The target is small ribosomal subunit protein uS17 from Chlamydiota, possibly represented by only one domain. The binding site lies mostly on beta strands, where valines and a phenylalanine form a hydrophobic patch bordered by lysines and a glutamate.

Target sequence: MTDRGKRKVVSGVVVSDKMTKTAVVFVERTYRHAKYGKVVKSAKKYYAHDGSANPSKVGDVVTIEECRPMSKLKRWRVIESASAK

Starting binder, a 69-residue minibinder: SREMEAYRILAEFVDLLFAGEMTERAFRRIHNRIRRMFEREKDPKMRDKLEMMLDFMKEEFAEYVAANQ

Folding the sequences together gives this model.
Amino acid sequence: MTDRGKRKVVSGVVVSDKMTKTAVVFVERTYRHAKYGKVVKSAKKYYAHDGSANPSKVGDVVTIEECRPMSKLKRWRVIESASAK
Amino acid sequence: SREMEAYRILAEFVDLLFAGEMTERAFRRIHNRIRRMFEREKDPKMRDKLEMMLDFMKEEFAEYVAANQ
Repeated sequence: MTDRGKRKVVSGVVVSDKMTKTAVVFVERTYRHAKYGKVVKSAKKYYAHDGSANPSKVGDVVTIEECRPMSKLKRWRVIESASAK
Repeated sequence: SREMEAYRILAEFVDLLFAGEMTERAFRRIHNRIRRMFEREKDPKMRDKLEMMLDFMKEEFAEYVAANQ
């Protein structure tokens, strides 16, 4: 039996909580540079829906799951959150 | 912690982007704060993280400038 419909799940750190019901998440990525074979690390920002009663704050580690677009930018949602403290 | 300090600095950067108040001077000031942390940092994992933040900010500022022309 093959896995179908799996959605990507990534972890990152909240870097903005100023948008209504949206966390801006800084996600690290690691890949190998094709030309030099060197491991390269980079980051991107993702917009994740965070409609919980206790929204994530800057510095919190969150797990976000890819979802159907909720708006132009929001293709992710927060499924787990932990305080950085 | 050094990690938390870095994220607070990054958050200031992101907040200026969203407010539409980012300037080259503000970008340079904030970017240099992270750069100085990177130059002093000895832990390889933390150095990688700071370098990623530096690259991220540069890319985002370039996009911001292009979008607000």

The binder meets this site with two helices. Helix 1 runs across target V13, V15 and V58 toward K18 and M19, while helix 3 covers target E28 and the strand from K41 to K45. Both touch target F26.

All structures and outcomes here are predictions of a structural model, plausible but not verified by experiment. Each mutant is made from, and compared with, the best design so far, called the baseline.

## Mutant 1: A11W

Binder A11, in helix 1, rests its methyl group against target V58. With tryptophan there, the design ranks far lower. The model no longer places the binder with confidence, probably because the bulky indole cannot fit where the helix approaches the target so closely.

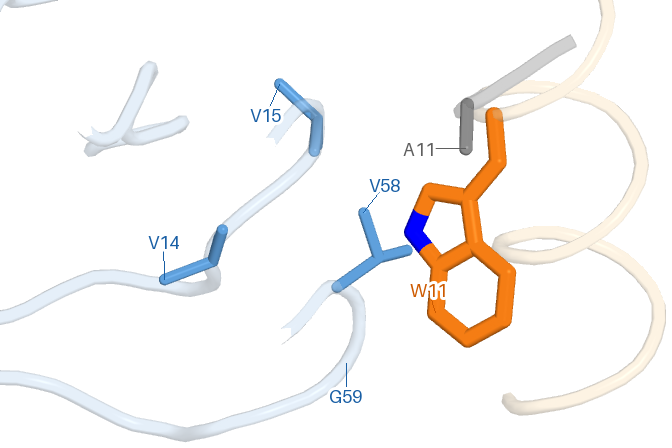
A11W near target V14, V15, V58 and G59, with the old side chain gray, the new one orange and target residues blue. Throughout, dashed lines are the polar contacts of just the one model drawn; the description keeps to bonds found in a majority of the models.

## Mutant 2: F56Y

Binder F56, in helix 3, lies against target F26, A43, K44 and K45. Adding a hydroxyl to its ring makes the modelled interface deteriorate. Tyrosine loses target K44, while binder F18 and E60 stop packing against target Y47 and K45, respectively. The polar tip may sit poorly in this largely nonpolar contact and shift its neighbours.

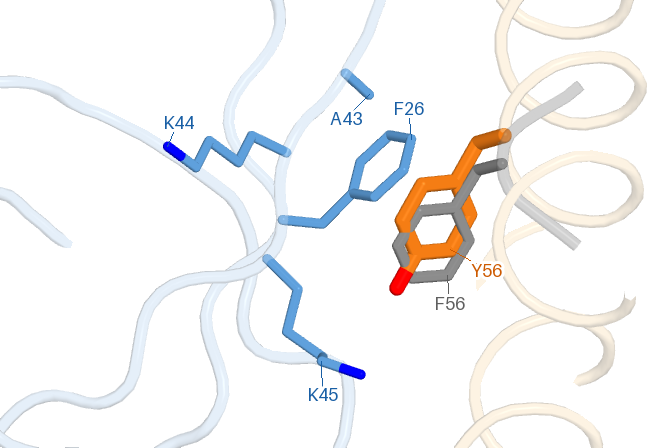
F56Y beside target F26, A43, K44 and K45.

## Mutant 3: M52N

Binder M52 stretches from helix 3 across target E28, K41 and S42. Computed binding goes down when it becomes asparagine. The shorter side chain hydrogen-bonds to target E28 and still touches K41, but loses S42. An exposed hydrogen bond apparently does not repay the lost packing.

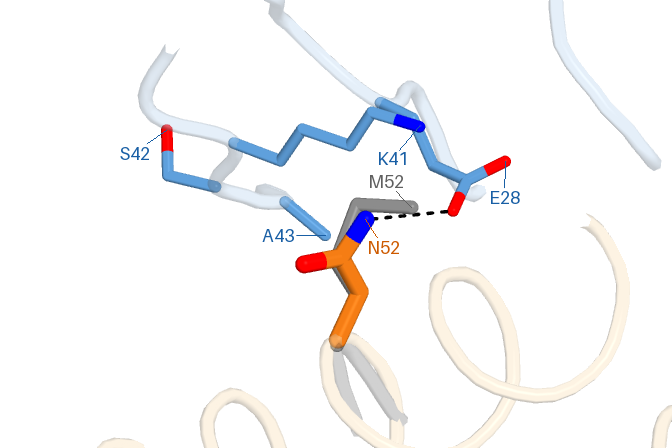
M52N with target E28, K41, S42 and A43.

## Mutant 4: A11S

Binder A11, next to target V58, becomes serine. This mutant ranks higher and becomes the baseline. Serine keeps the original contact and adds a hydrogen bond to the backbone of target V15. The space seems able to take a hydroxyl, and offers it a partner, though it is too tight for tryptophan.

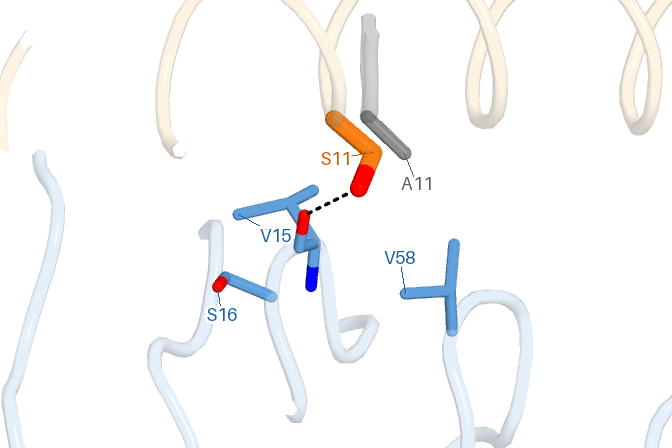
A11S next to target V15, S16 and V58.

## Mutant 5: D15Q+M53E

In helix 1, binder D15 hydrogen-bonds to target S16 and forms a salt bridge with target K18. In helix 3, binder M53 touches target F26. Changing both sends computed binding sharply down, leaving no reliable binding geometry. Losing the salt bridge or putting a carboxylate against the hydrophobic patch could each be responsible.

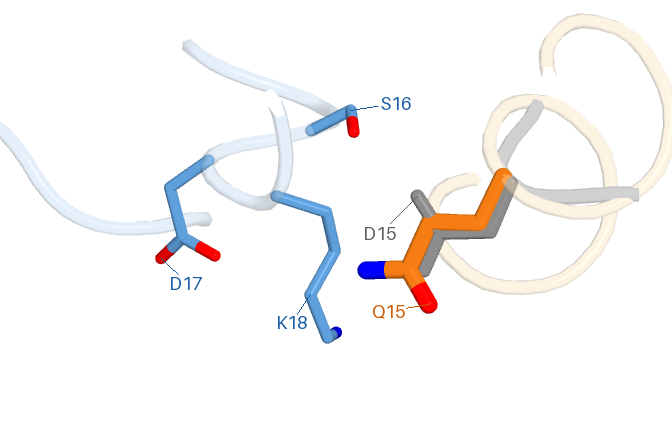
D15Q, overlaid on the baseline pose, with target S16, D17 and K18.

## Mutant 6: F56Y

Tyrosine now enters the design carrying S11, where binder F56 touches target F26, K44 and K45. The mutant ranks lower. Binder M52 gains target F26 and A43, but position 56 loses target K44, binder Y7 loses target V15, and binder E60 no longer packs against target K45. The same result in two backgrounds suggests that the hydroxyl itself is unwelcome.

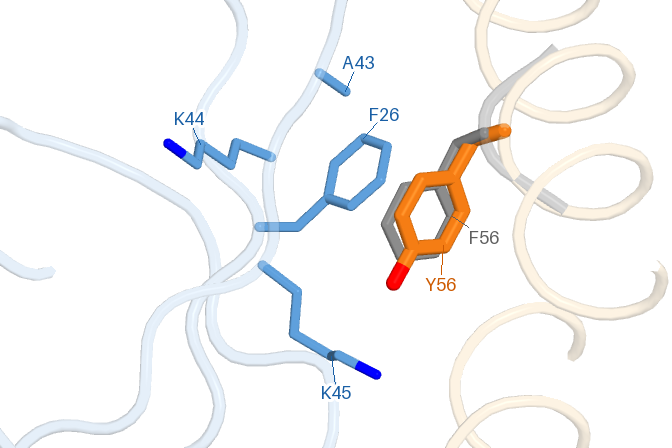
F56Y among target F26, A43, K44 and K45.

## Mutant 7: M4Q+D15R+F56E

Binder M4 touches target G59, binder D15 pairs with target S16 and K18, and binder F56 covers target F26, K44 and K45. The modelled interface deteriorates severely, and the binder's position becomes uncertain. Arginine may repel target K18, and glutamate removes the aromatic packing, but the three effects cannot be separated.

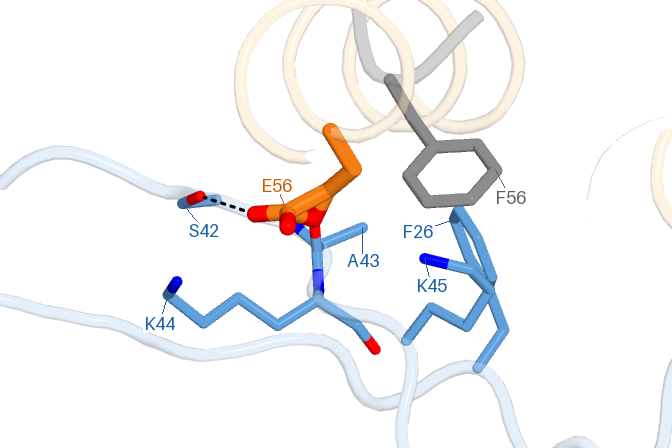
F56E with target F26 and the strand from S42 to K45.

## Mutant 8: L10I+F56Q

Binder L10 reaches from helix 1 to target V15 and F26, while binder F56 meets target F26, K44 and K45 from helix 3. This pair ranks far lower, with no dependable arrangement of the complex. Branching one side chain nearer the backbone and making the other polar plausibly disturbs the cover over target F26 from both helices.

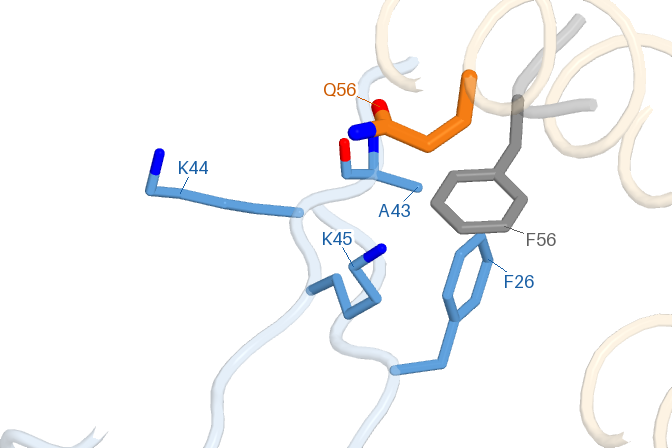
F56Q facing target F26, A43, K44 and K45.

## Mutant 9: D15S+K49M+F56H

Binder D15 and K49 form salt bridges with target K18 and E28, respectively, and binder F56 sits on target F26. Computed binding falls steeply, and the model cannot settle on a placement. Both charge pairs are removed, and histidine, although aromatic, is smaller and more polar than phenylalanine. Any of these changes may contribute.

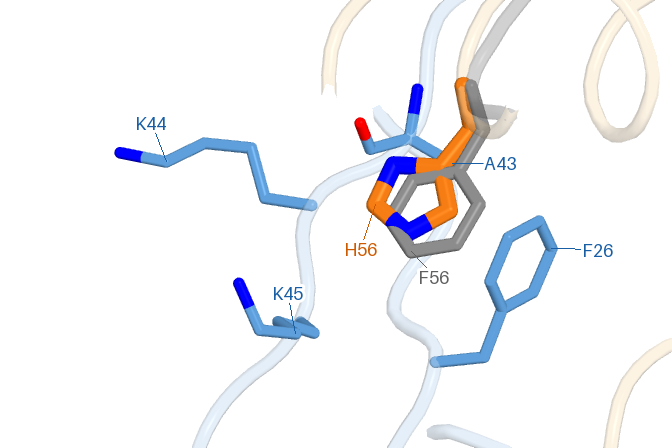
F56H, overlaid on the baseline pose, with target F26, A43, K44 and K45.

## Mutant 10: V14S+F56V

Binder V14, in helix 1, touches target V24, and binder F56 spans target F26, K44 and K45. With serine and valine in their places, the modelled interface deteriorates greatly and its contacts cannot be trusted. Serine gives up nonpolar surface, while valine is probably too short to stand in for a ring and is less suited to a helix.

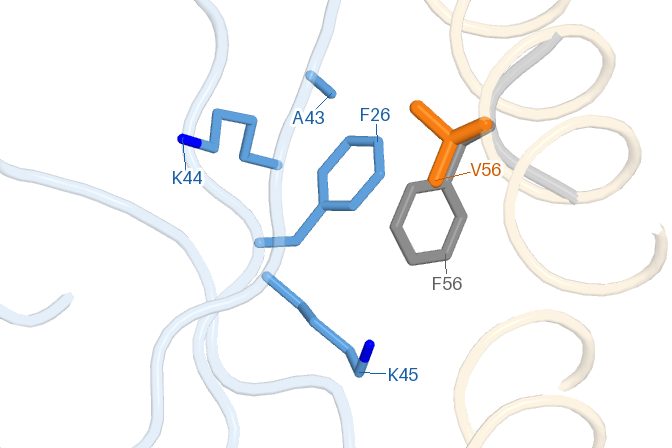
F56V, superimposed on the baseline pose, near target F26, A43, K44 and K45.

## Mutant 11: Y7N+F18W+F56R

Three binder aromatics change together: Y7 on target V13 and V15, F18 on target M19, and F56 on target F26, K44 and K45. The design ranks far lower and has no convincing docked position. Likely causes include lost packing at 7, crowding at 18 and a positive charge beside the target's lysines at 56.

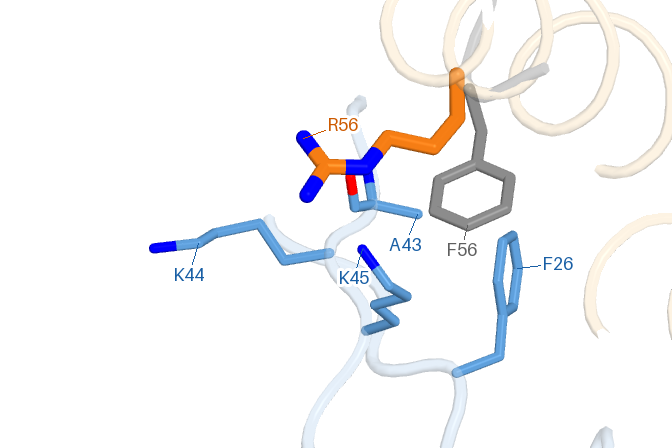
F56R, laid onto the baseline pose, with target F26, A43, K44 and K45.

## Mutant 12: K49T+D55N+F56L

Along binder helix 3, K49 pairs with target E28, D55 has no lasting contact, and F56 lies over target F26, K44 and K45. Computed binding drops heavily, and no clear pose emerges. Leucine is hydrophobic but may not reproduce the flat face of phenylalanine, although the other two mutations leave that reading uncertain.

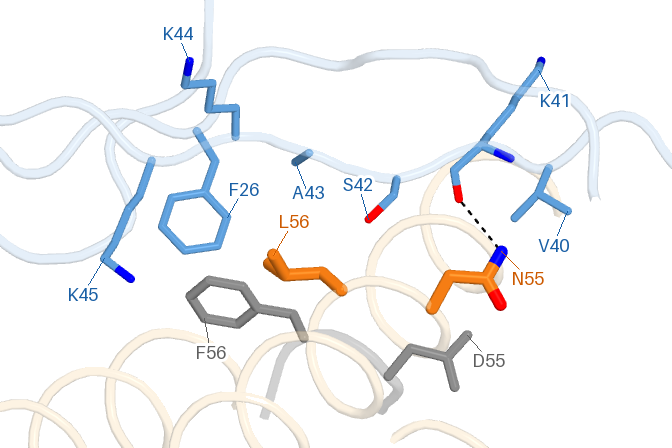
F56L and D55N with target F26 and the strand from V40 to K45.

## Mutant 13: E60Y

Binder E60, in helix 3, lies against target K45 and forms a salt bridge with it. Tyrosine leaves the ranking about the same, so the baseline stays. The ring packs against target K45 and the side chain hydrogen-bonds to its backbone, while binder F56 gains target A43. These contacts seem to offset the lost charge pair.

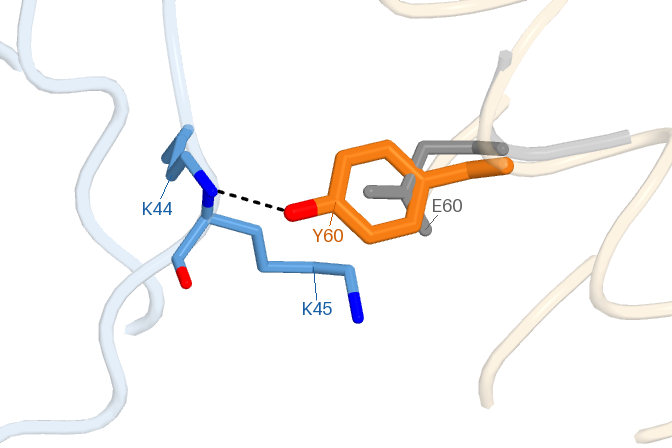
E60Y beside target K44 and K45.

## Mutant 14: D15E+F56Y+E60Q

Binder D15 engages target S16 and K18, binder F56 covers target F26, and binder E60 pairs with target K45. Each becomes a close chemical relative. The modelled interface deteriorates sharply, with no credible placement left. Tyrosine at 56 is already unfavorable alone, and a longer acid at 15 or a missing charge at 60 may compound the cost.

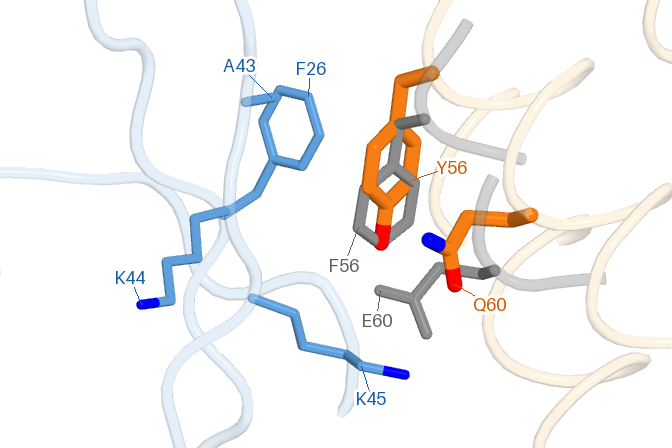
F56Y and E60Q with target F26, A43, K44 and K45.

## Mutant 15: F18L+M52Y

Binder F18 touches target M19, and binder M52 lies across target E28, K41 and S42. Computed binding goes up, and both mutations enter the baseline. Leucine reaches target Y47 as well as M19, and tyrosine keeps methionine's contacts while hydrogen-bonding to target T30. Elsewhere, binder F56 gains target A43 and binder Y7 loses target V15. Both new residues add a contact without giving up their old ones, so either could explain the gain.

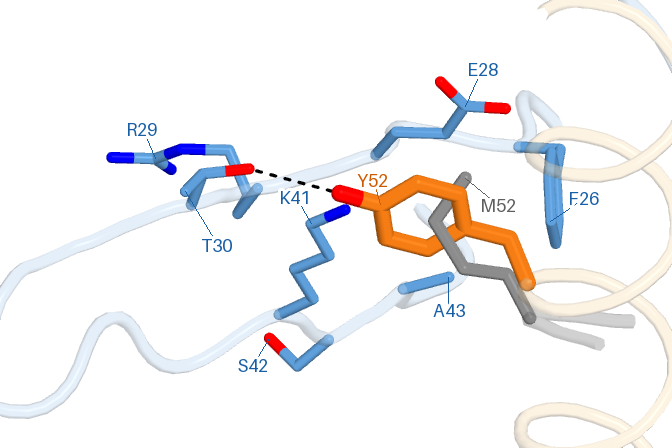
M52Y with target F26, E28 to T30 and K41 to A43.

## Mutant 16: K49T+Y52M+E59R

Binder K49 now only grazes target E28, and binder E59 just brushes target A43. Binder Y52 contacts target E28, T30, K41 and S42. Computed binding is essentially unchanged, and the mutations are not kept. Threonine makes no steady contact, methionine trades target T30 for A43, and arginine hydrogen-bonds to the backbone of target A43. Gains and losses may cancel, but the lysine at 49 appears dispensable in this setting.

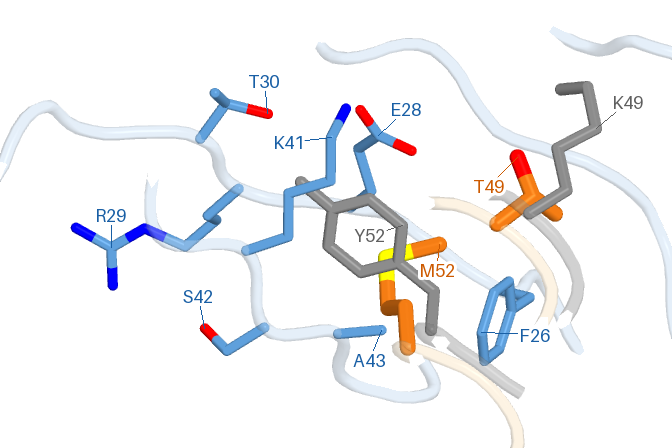
Y52M and K49T near target F26, E28 to T30 and K41 to A43.

## Mutant 17: D15N

Binder D15 hydrogen-bonds to target S16 and meets target K18 through both packing and a salt bridge. With its uncharged counterpart, the design ranks about level, and the baseline keeps aspartate. Asparagine preserves the hydrogen bond and packing without the salt bridge, suggesting that size and hydrogen bonding matter more here than charge.

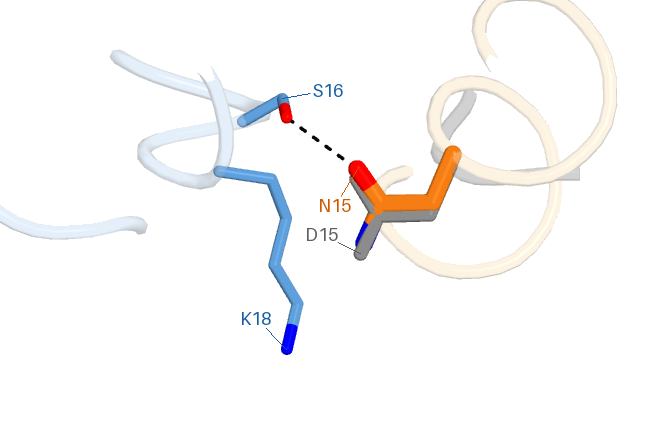
D15N with target S16 and K18.

## Mutant 18: E3R+E51D+D55G

Binder E3, in helix 1, and E51 and D55, in helix 3, have no stable contact with the target. The modelled interface improves, and all three mutations are carried forward. Arginine hydrogen-bonds to the backbone of target G59. Binder D51 and G55 lightly touch target K41, and the glycine also brushes target S42. The new hydrogen bond is a plausible contributor, but it is not tested alone.

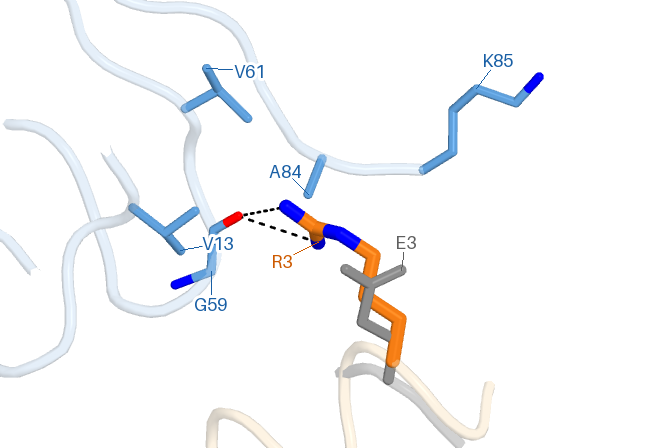
E3R near target V13, G59, V61, A84 and K85.

## Mutant 19: Y7S+D15E

Binder Y7 rests on target V13, and binder D15 bonds with target S16 and K18. The mutant ranks far lower and is set aside, its binding geometry unresolved. Serine probably leaves target V13 uncovered, while glutamate's extra carbon may carry its carboxylate past target S16.

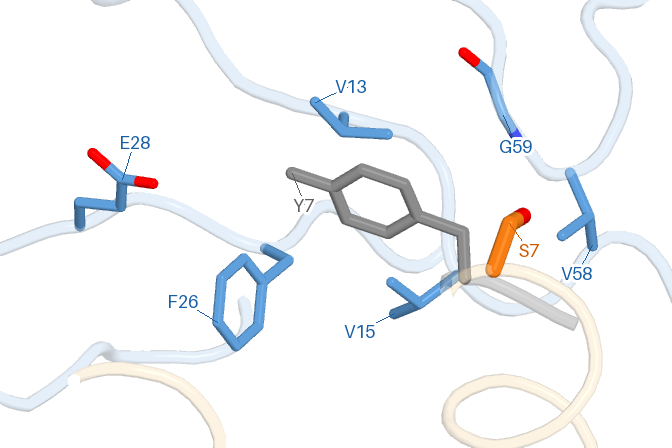
Y7S, overlaid on the baseline pose, with target V13, V15, F26, E28, V58 and G59.

## What the predictions favor

The best design is mutant 18, which carries E3R+A11S+F18L+E51D+M52Y+D55G. It ranks far higher than the start, and its interface is predicted with confidence.

Final sequence: SRRMEAYRILSEFVDLLLAGEMTERAFRRIHNRIRRMFEREKDPKMRDKLDYMLGFMKEEFAEYVAANQ

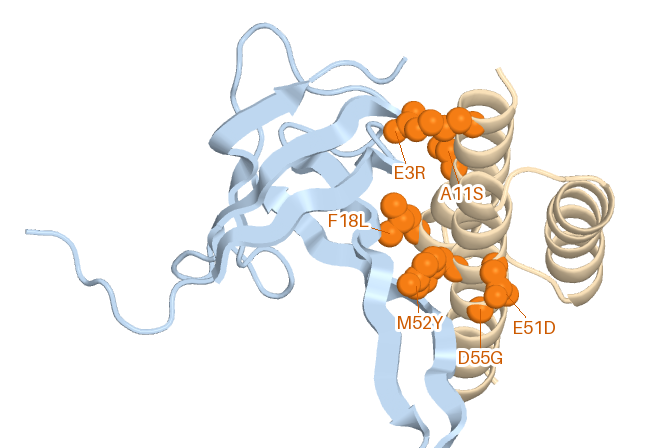
The final complex, with the target pale blue, the binder pale orange and side chains that differ from the start as orange spheres.

The predictions favor a hydrophobic centre, with binder L10, M53 and F56 around target F26, and binder Y7 and V14 on target V13 and V15. Phenylalanine is the preferred residue at 56. Every mutant replacing it ranks lower, although only tyrosine is tested alone.

Along helix 1, short hydrogen-bonding side chains suit the closest polar partners: serine at 11 for the backbone of target V15, and aspartate or asparagine at 15 for target S16. Arginine at 3, reaching the backbone of target G59, and leucine at 18, against target M19 and Y47, are favored as parts of combinations.

On helix 3, position 52 suits a large side chain such as tyrosine or methionine. In the final model, binder Y52 lies against target E28, R29, K41 and S42 without its earlier hydrogen bond to T30, so packing may be its more durable role. Acids line the rim, with binder D48 paired to target K41, binder E59 hydrogen-bonded to target Y31 and S42, and binder E60 paired to target K45. Positions 59 and 60 can accept other residues that make contacts of their own.

The predictions argue against bulk at 11, a short polar residue at 52, a hydroxyl on the ring at 56, and combinations that shrink the hydrophobic centre or put charge into it. They favor keeping that centre intact while adding contacts around it, especially hydrogen bonds to the target's backbone.